The target is a MarR family transcriptional regulator from Vibrio, or possibly one domain of it. The site spans helices, strands and loops, mixing hydrophobic side chains with many charged ones, and the binder is an antibody Fv.

Target sequence: MKQSRLRDNHKPIYAILWLLERSGGPDKPVPSSTLANLIERSVMTYELNRKNYNRTCRTLVEHGMLARIRDSHNGRVFFNLTDKSREIAEQCFLDVFNMPLEAFLRGE

Starting Fv: VH: EVHLQQSGPELVKPGASVKMSCKTSGYIFLYSDIHWMKQSHGKSLEWIGGINLSFRLKTYNQKFKVRATLTVGRSSSTAYMDLRSLTSEDSAVYYCVRIDEYDDPLPGVWGAGTTVTVSS VL: DIVLTQSPGSLTVSLGQRATISCRASESISDDGYKNLHWYQQKPGQSPKLLIYRASNLAFGIPARFNGSGSGTDFALTINPVEADDVATYFCQQSFQSPLTFGGGTKLEIK

All structures and outcomes here are predictions from a structural model, plausible but not verified by experiment. Residues are numbered sequentially along each chain. Each mutant is built on, and compared with, the best design so far, called the incumbent.

## Mutant 1

Q: Heavy-chain Thr59, in CDR-H2, rests against target Glu40 and Arg41 and hydrogen-bonds to the Arg41 backbone. Does tryptophan in place of Thr59 reduce predicted affinity?

A: Yes, it reduces it sharply, and the starting design remains the incumbent. The model cannot place this mutant reliably. Tryptophan is probably too bulky for a spot so close to the target's backbone.

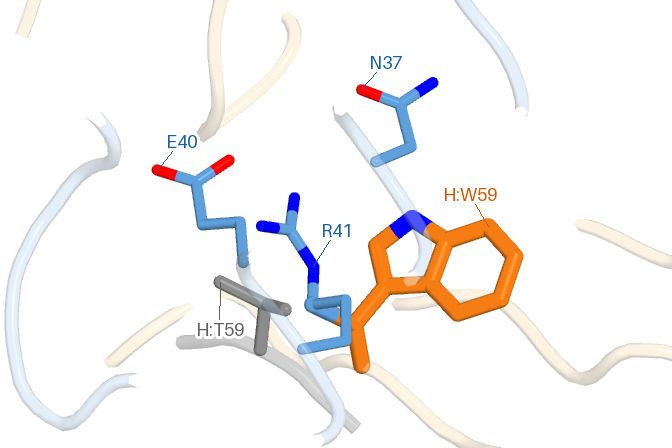
Tryptophan (orange) in place of heavy-chain Thr59 (gray), with target Asn37, Glu40 and Arg41 (blue). In every panel, a dashed line is a polar contact in that particular model; only those that persist from model to model count as bonds in the text.

## Mutant 2

Q: Heavy-chain Gly50 grazes target Arg41, while heavy-chain Phe55 lies against target Leu19, Leu20, Ser23, Phe104 and Leu105. Aspartate in place of Gly50, with isoleucine in place of Phe55: good idea or bad idea for binding?

A: Bad idea; predicted binding drops steeply, and both are discarded. No dependable complex emerges. Aspartate may not fit where glycine sat, or isoleucine may cover the hydrophobic patch poorly, but the effects cannot be separated.

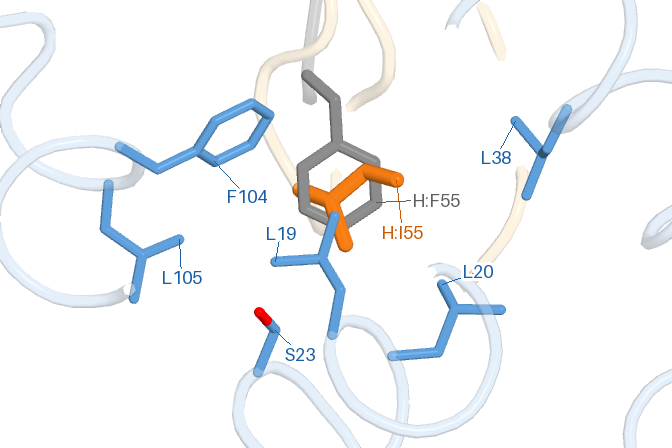
Isoleucine in place of heavy-chain Phe55, with target Leu19, Leu20, Ser23, Phe104 and Leu105.

## Mutant 3

Q: Heavy-chain Asp104, in CDR-H3, hydrogen-bonds to target Asn74 and leans on Arg76. Should valine in place of Asp104, together with isoleucine in place of heavy-chain Phe55 on the hydrophobic patch, be avoided?

A: Yes, modelled binding falls a long way, and the incumbent stays. The binding position is again uncertain. Suspicion falls on the isoleucine shared with the previous mutant, though valine also gives up a hydrogen bond.

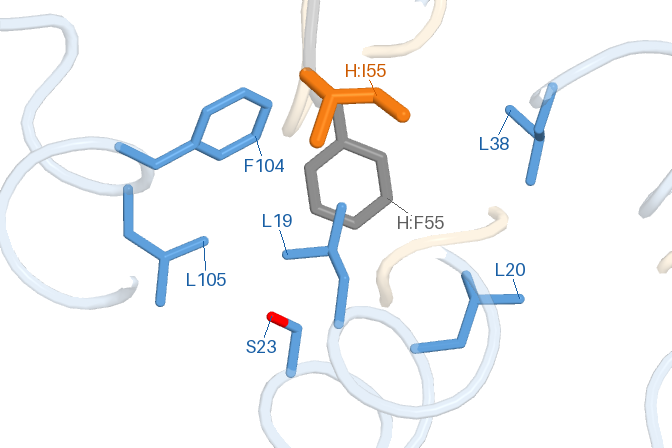
Isoleucine in place of heavy-chain Phe55, beside target Leu19, Leu20, Leu38, Phe104 and Leu105.

## Mutant 4

Q: Light-chain Tyr34, in CDR-L1, lies against target Arg76. Does serine in place of Tyr34 reduce predicted affinity?

A: No, it raises it, and this mutant becomes the incumbent. Serine makes no lasting contact with the target. Heavy-chain Gln62 also loses its hydrogen bond to the target Thr45 backbone, and light-chain Pro99 eases away from target Glu47. These losses do not explain the gain; perhaps a smaller residue lets nearby loops settle better.

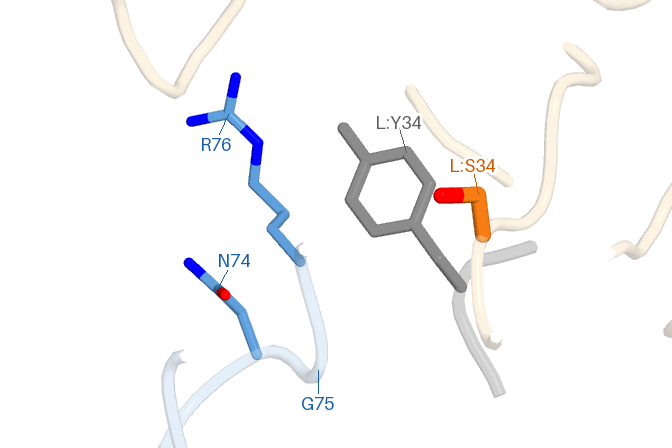
Serine in place of light-chain Tyr34, with target Asn74, Gly75 and Arg76.

## Mutant 5

Q: Heavy-chain Asp33, in CDR-H1, forms a salt bridge with target Arg41. Is glutamate in place of Asp33 a good idea or a bad one?

A: Good idea; computed affinity rises, and Glu33 joins Ser34 in the incumbent. The salt bridge persists, and heavy-chain Leu57 now reaches target Phe97. The longer acid may meet the arginine more comfortably, letting CDR-H2 sit closer.

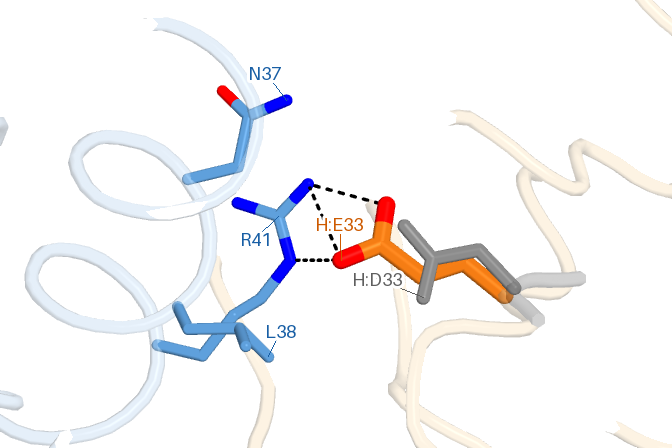
Glutamate in place of heavy-chain Asp33, with target Asn37, Leu38 and Arg41.

## Mutant 6

Q: Light-chain Arg54, in CDR-L2, presses against target Arg76, bringing like charges together. Should methionine in place of Arg54 be avoided?

A: In this incumbent, yes: predicted binding drops, so arginine stays. Methionine only brushes target Asn74, and heavy-chain Leu57 loses target Phe97. Removing the repulsion also removes the packing against Arg76, a trade that seems not to pay in these surroundings.

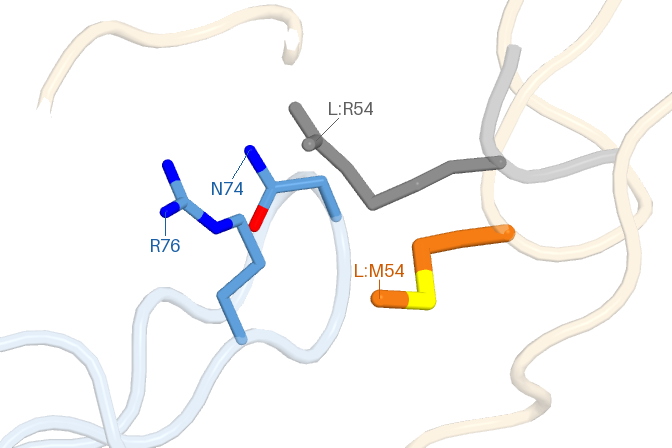
Methionine in place of light-chain Arg54, with target Asn74 and Arg76.

## Mutant 7

Q: Light-chain Ser98, in CDR-L3, hydrogen-bonds to target Glu40 and touches Glu47. Does asparagine in place of Ser98 reduce expected affinity?

A: Yes, it reduces it, and serine is kept. Asparagine still hydrogen-bonds to Glu40 but now leans on it instead of Glu47. The smaller serine probably fits better between these acids.

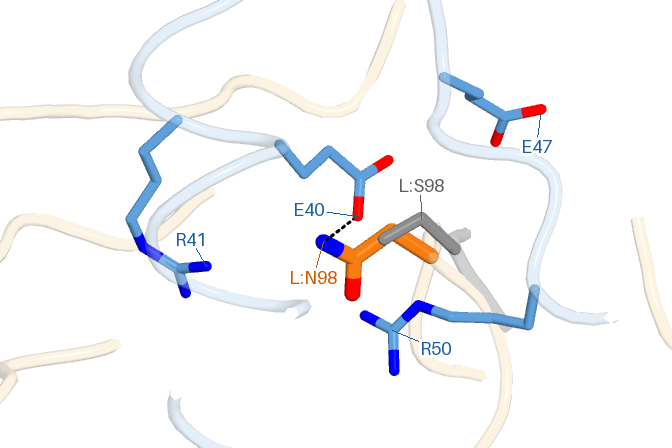
Asparagine in place of light-chain Ser98, with target Glu40, Arg41, Glu47 and Arg50.

## Mutant 8

Q: In the incumbent, heavy-chain Asp104 only skims target Arg76. Histidine in place of Asp104: good idea or bad idea?

A: Bad idea; modelled binding drops, and aspartate stays. Histidine finds no stable partner, and heavy-chain Leu57 slips off target Phe97. A negative charge near Arg76 may help even without close contact.

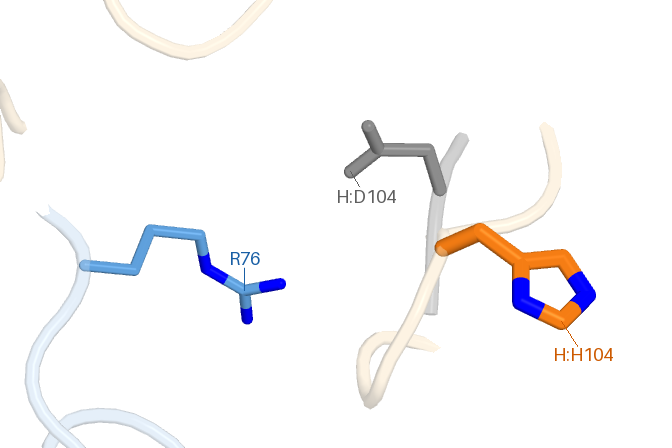
Histidine in place of heavy-chain Asp104, with target Arg76.

## Mutant 9

Q: Heavy-chain Phe55, in CDR-H2, now covers target Leu19, Leu20, Phe104 and Leu105. Should leucine in place of Phe55 be avoided?

A: Yes, predicted binding weakens, and the incumbent stands. Leucine keeps only Leu19. The patch seems to need the breadth of an aromatic ring, which also fits the results for the isoleucine mutants.

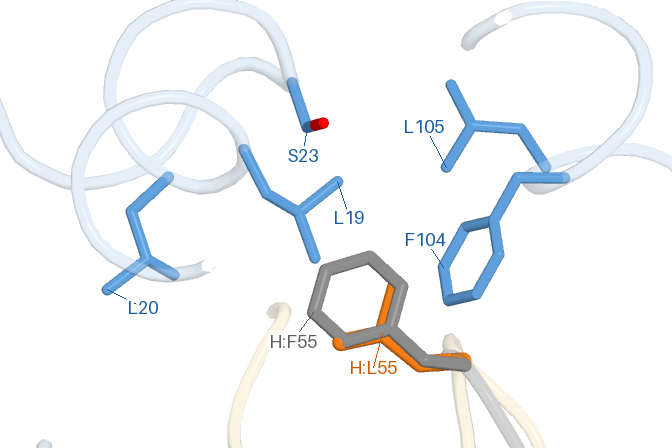
Leucine in place of heavy-chain Phe55, with target Leu19, Leu20, Ser23, Phe104 and Leu105.

## Mutant 10

Q: Light-chain Pro99, in CDR-L3, has only a glancing contact with target Glu47. Does leucine in place of Pro99 reduce computed affinity?

A: Yes, greatly, so proline stays. Leucine has no consistent target contact. Light-chain Gln97 trades its hydrogen bonds to the backbone of target Leu48 and Arg50 for one to Glu47, and heavy-chain Leu57 loses target Phe97. Proline's rigid ring likely shapes the loop that aims Gln97.

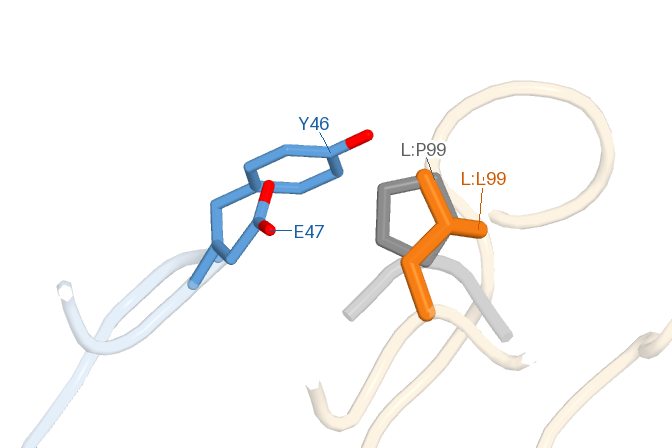
Leucine in place of light-chain Pro99, with target Tyr46 and Glu47.

## Mutant 11

Q: Heavy-chain Tyr102, in CDR-H3, nestles against target Pro26, Lys28, Val30 and Pro31. It hydrogen-bonds to the backbone of Lys28 and Pro29, and through its own backbone to target Arg76. Is phenylalanine in place of Tyr102 a good idea or a bad one?

A: A bad one here; predicted binding drops, and tyrosine stays. The ring keeps its packing and adds target Thr34, but those hydrogen bonds vanish. Light-chain Asp32 gains a hydrogen bond to target Ser32, while heavy-chain Asn52 and Phe55 lose target Leu38 and Leu20, respectively. The lost bonds and packing may outweigh the gains in this setting.

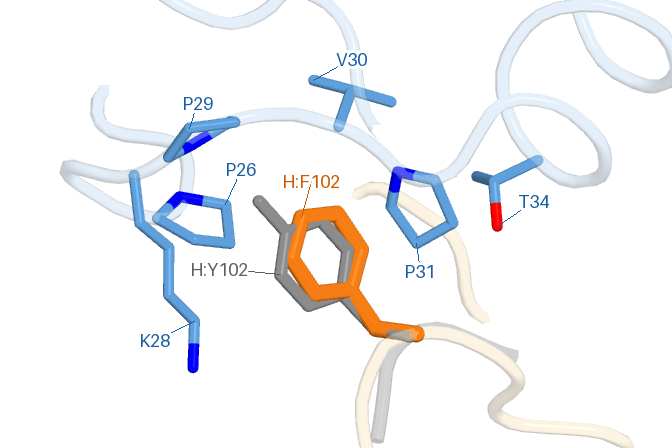
Phenylalanine in place of heavy-chain Tyr102, with target Pro26, Lys28, Pro29, Val30, Pro31 and Thr34.

## Mutant 12

Q: Heavy-chain Leu57, in CDR-H2, sits against target Arg41, Ser42, Phe97 and Phe104. Should lysine in place of Leu57 be avoided?

A: Yes, expected binding drops sharply, and the incumbent is unchanged. Lysine abandons the phenylalanines and hydrogen-bonds to the backbone of target Glu40 and Val43. The whole Fv shifts, and heavy-chain His35 loses a hydrogen bond to target Arg41. A positive charge is probably ill suited to a hydrophobic pocket bordered by arginine.

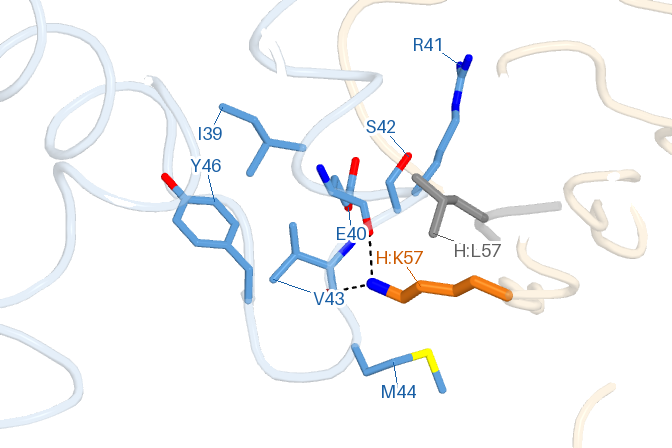
Lysine in place of heavy-chain Leu57, with target Glu40, Arg41, Ser42, Val43 and Met44.

## Mutant 13

Q: Heavy-chain Leu57 contacts target Phe97 and Phe104, and heavy-chain Tyr102 lies along the target loop from Pro26 to Pro31. Does valine in place of Leu57, with lysine in place of Tyr102, reduce predicted affinity?

A: Yes, severely, and neither is kept. The model offers no trustworthy arrangement. Valine may be too short, and lysine replaces a ring with a positive charge near target Lys28; either or both could be responsible.

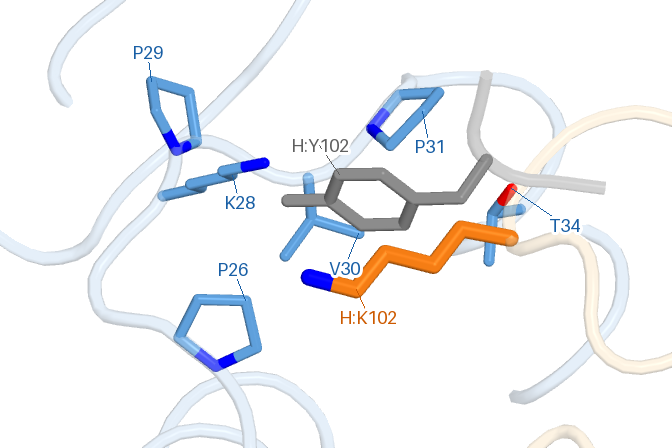
Lysine in place of heavy-chain Tyr102, with target Pro26, Lys28, Pro29, Val30, Pro31 and Thr34.

## Mutant 14

Q: Heavy-chain Leu57 still touches target Arg41, Ser42, Phe97 and Phe104. Tryptophan in place of Leu57: good idea or bad idea?

A: Good idea; modelled affinity rises, and Trp57 enters the incumbent. It keeps leucine's partners and extends to target Ile16 and Leu19. Filling the pocket more completely seems to outweigh the contacts lost by heavy-chain His35, Asn52 and Phe55 with target Arg41, Leu38 and Leu20, respectively.

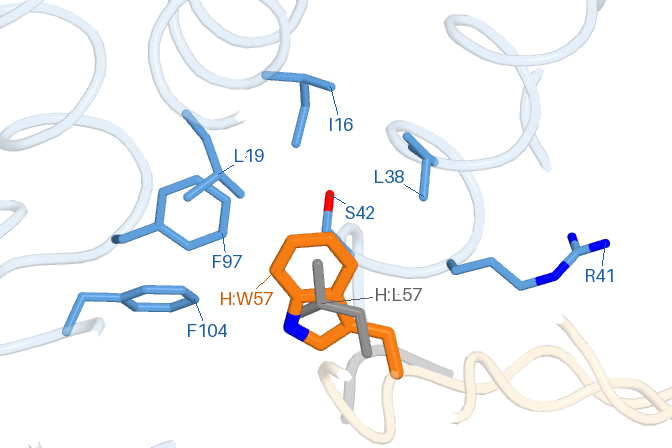
Tryptophan in place of heavy-chain Leu57, with target Ile16, Leu19, Arg41, Ser42, Phe97 and Phe104.

## Mutant 15

Q: Heavy-chain Tyr102 lies along the same target loop, hydrogen-bonding to the Pro29 backbone, and light-chain Arg54 still abuts target Arg76. Should phenylalanine in place of Tyr102, with methionine in place of Arg54, be avoided?

A: No, the pair boosts predicted binding, and both are kept. Phe102 loses the Pro29 bond but retains the packing, and its backbone hydrogen-bonds to Arg76. Met54 removes the like-charge pairing and just grazes target Asn74. Light-chain Asp31 gains a salt bridge to target Arg58 and heavy-chain Phe55 reaches target Glu108, while heavy-chain Glu101 and light-chain Phe96 lose some contact. Each mutation hurt alone, before Trp57 was present, so the gain may depend on their pairing, on Trp57, or on both.

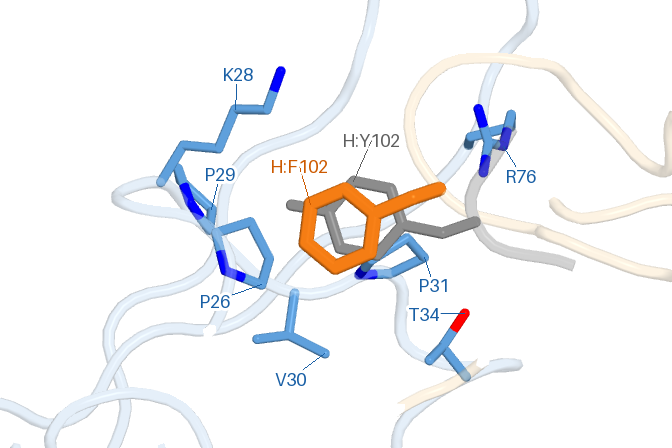
Phenylalanine in place of heavy-chain Tyr102, with target Pro26, Lys28, Val30, Pro31 and Arg76.

## The final design

Mutant 15 is the best overall, with a confidently modelled interface and far better predicted binding than the start. It carries heavy-chain Glu33, Trp57 and Phe102, and light-chain Ser34 and Met54.

Final Fv: VH: EVHLQQSGPELVKPGASVKMSCKTSGYIFLYSEIHWMKQSHGKSLEWIGGINLSFRWKTYNQKFKVRATLTVGRSSSTAYMDLRSLTSEDSAVYYCVRIDEFDDPLPGVWGAGTTVTVSS VL: DIVLTQSPGSLTVSLGQRATISCRASESISDDGSKNLHWYQQKPGQSPKLLIYMASNLAFGIPARFNGSGSGTDFALTINPVEADDVATYFCQQSFQSPLTFGGGTKLEIK

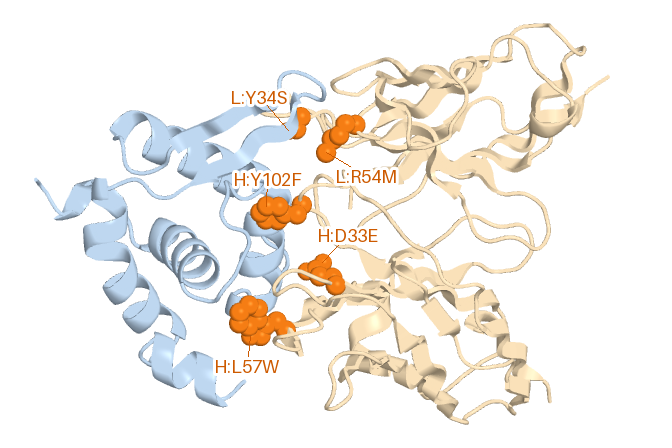
The final complex, with the target pale blue, the binder pale orange and the mutated side chains as orange spheres.

## What the target wants

The predictions favor aromatic rings at heavy-chain 55 and 57, covering the hydrophobic surface around target Ile16, Leu19, Phe97 and Phe104, and another at heavy-chain 102, against the loop from Pro26 to Pro31. They favor glutamate at heavy-chain 33 for target Arg41, small polar residues at heavy-chain 59 and light-chain 98 beside target Glu40, and proline at light-chain 99 to support the hydrogen bonds of light-chain Gln97. Near target Arg76, they prefer serine at light-chain 34 and aspartate at heavy-chain 104.

They disfavor bulk at heavy-chain 59, a smaller aliphatic residue at heavy-chain 55 and a positive charge at heavy-chain 57. Heavy-chain Phe102 and light-chain Met54 are favored only as tested together alongside Trp57, so neither should be assumed to help alone.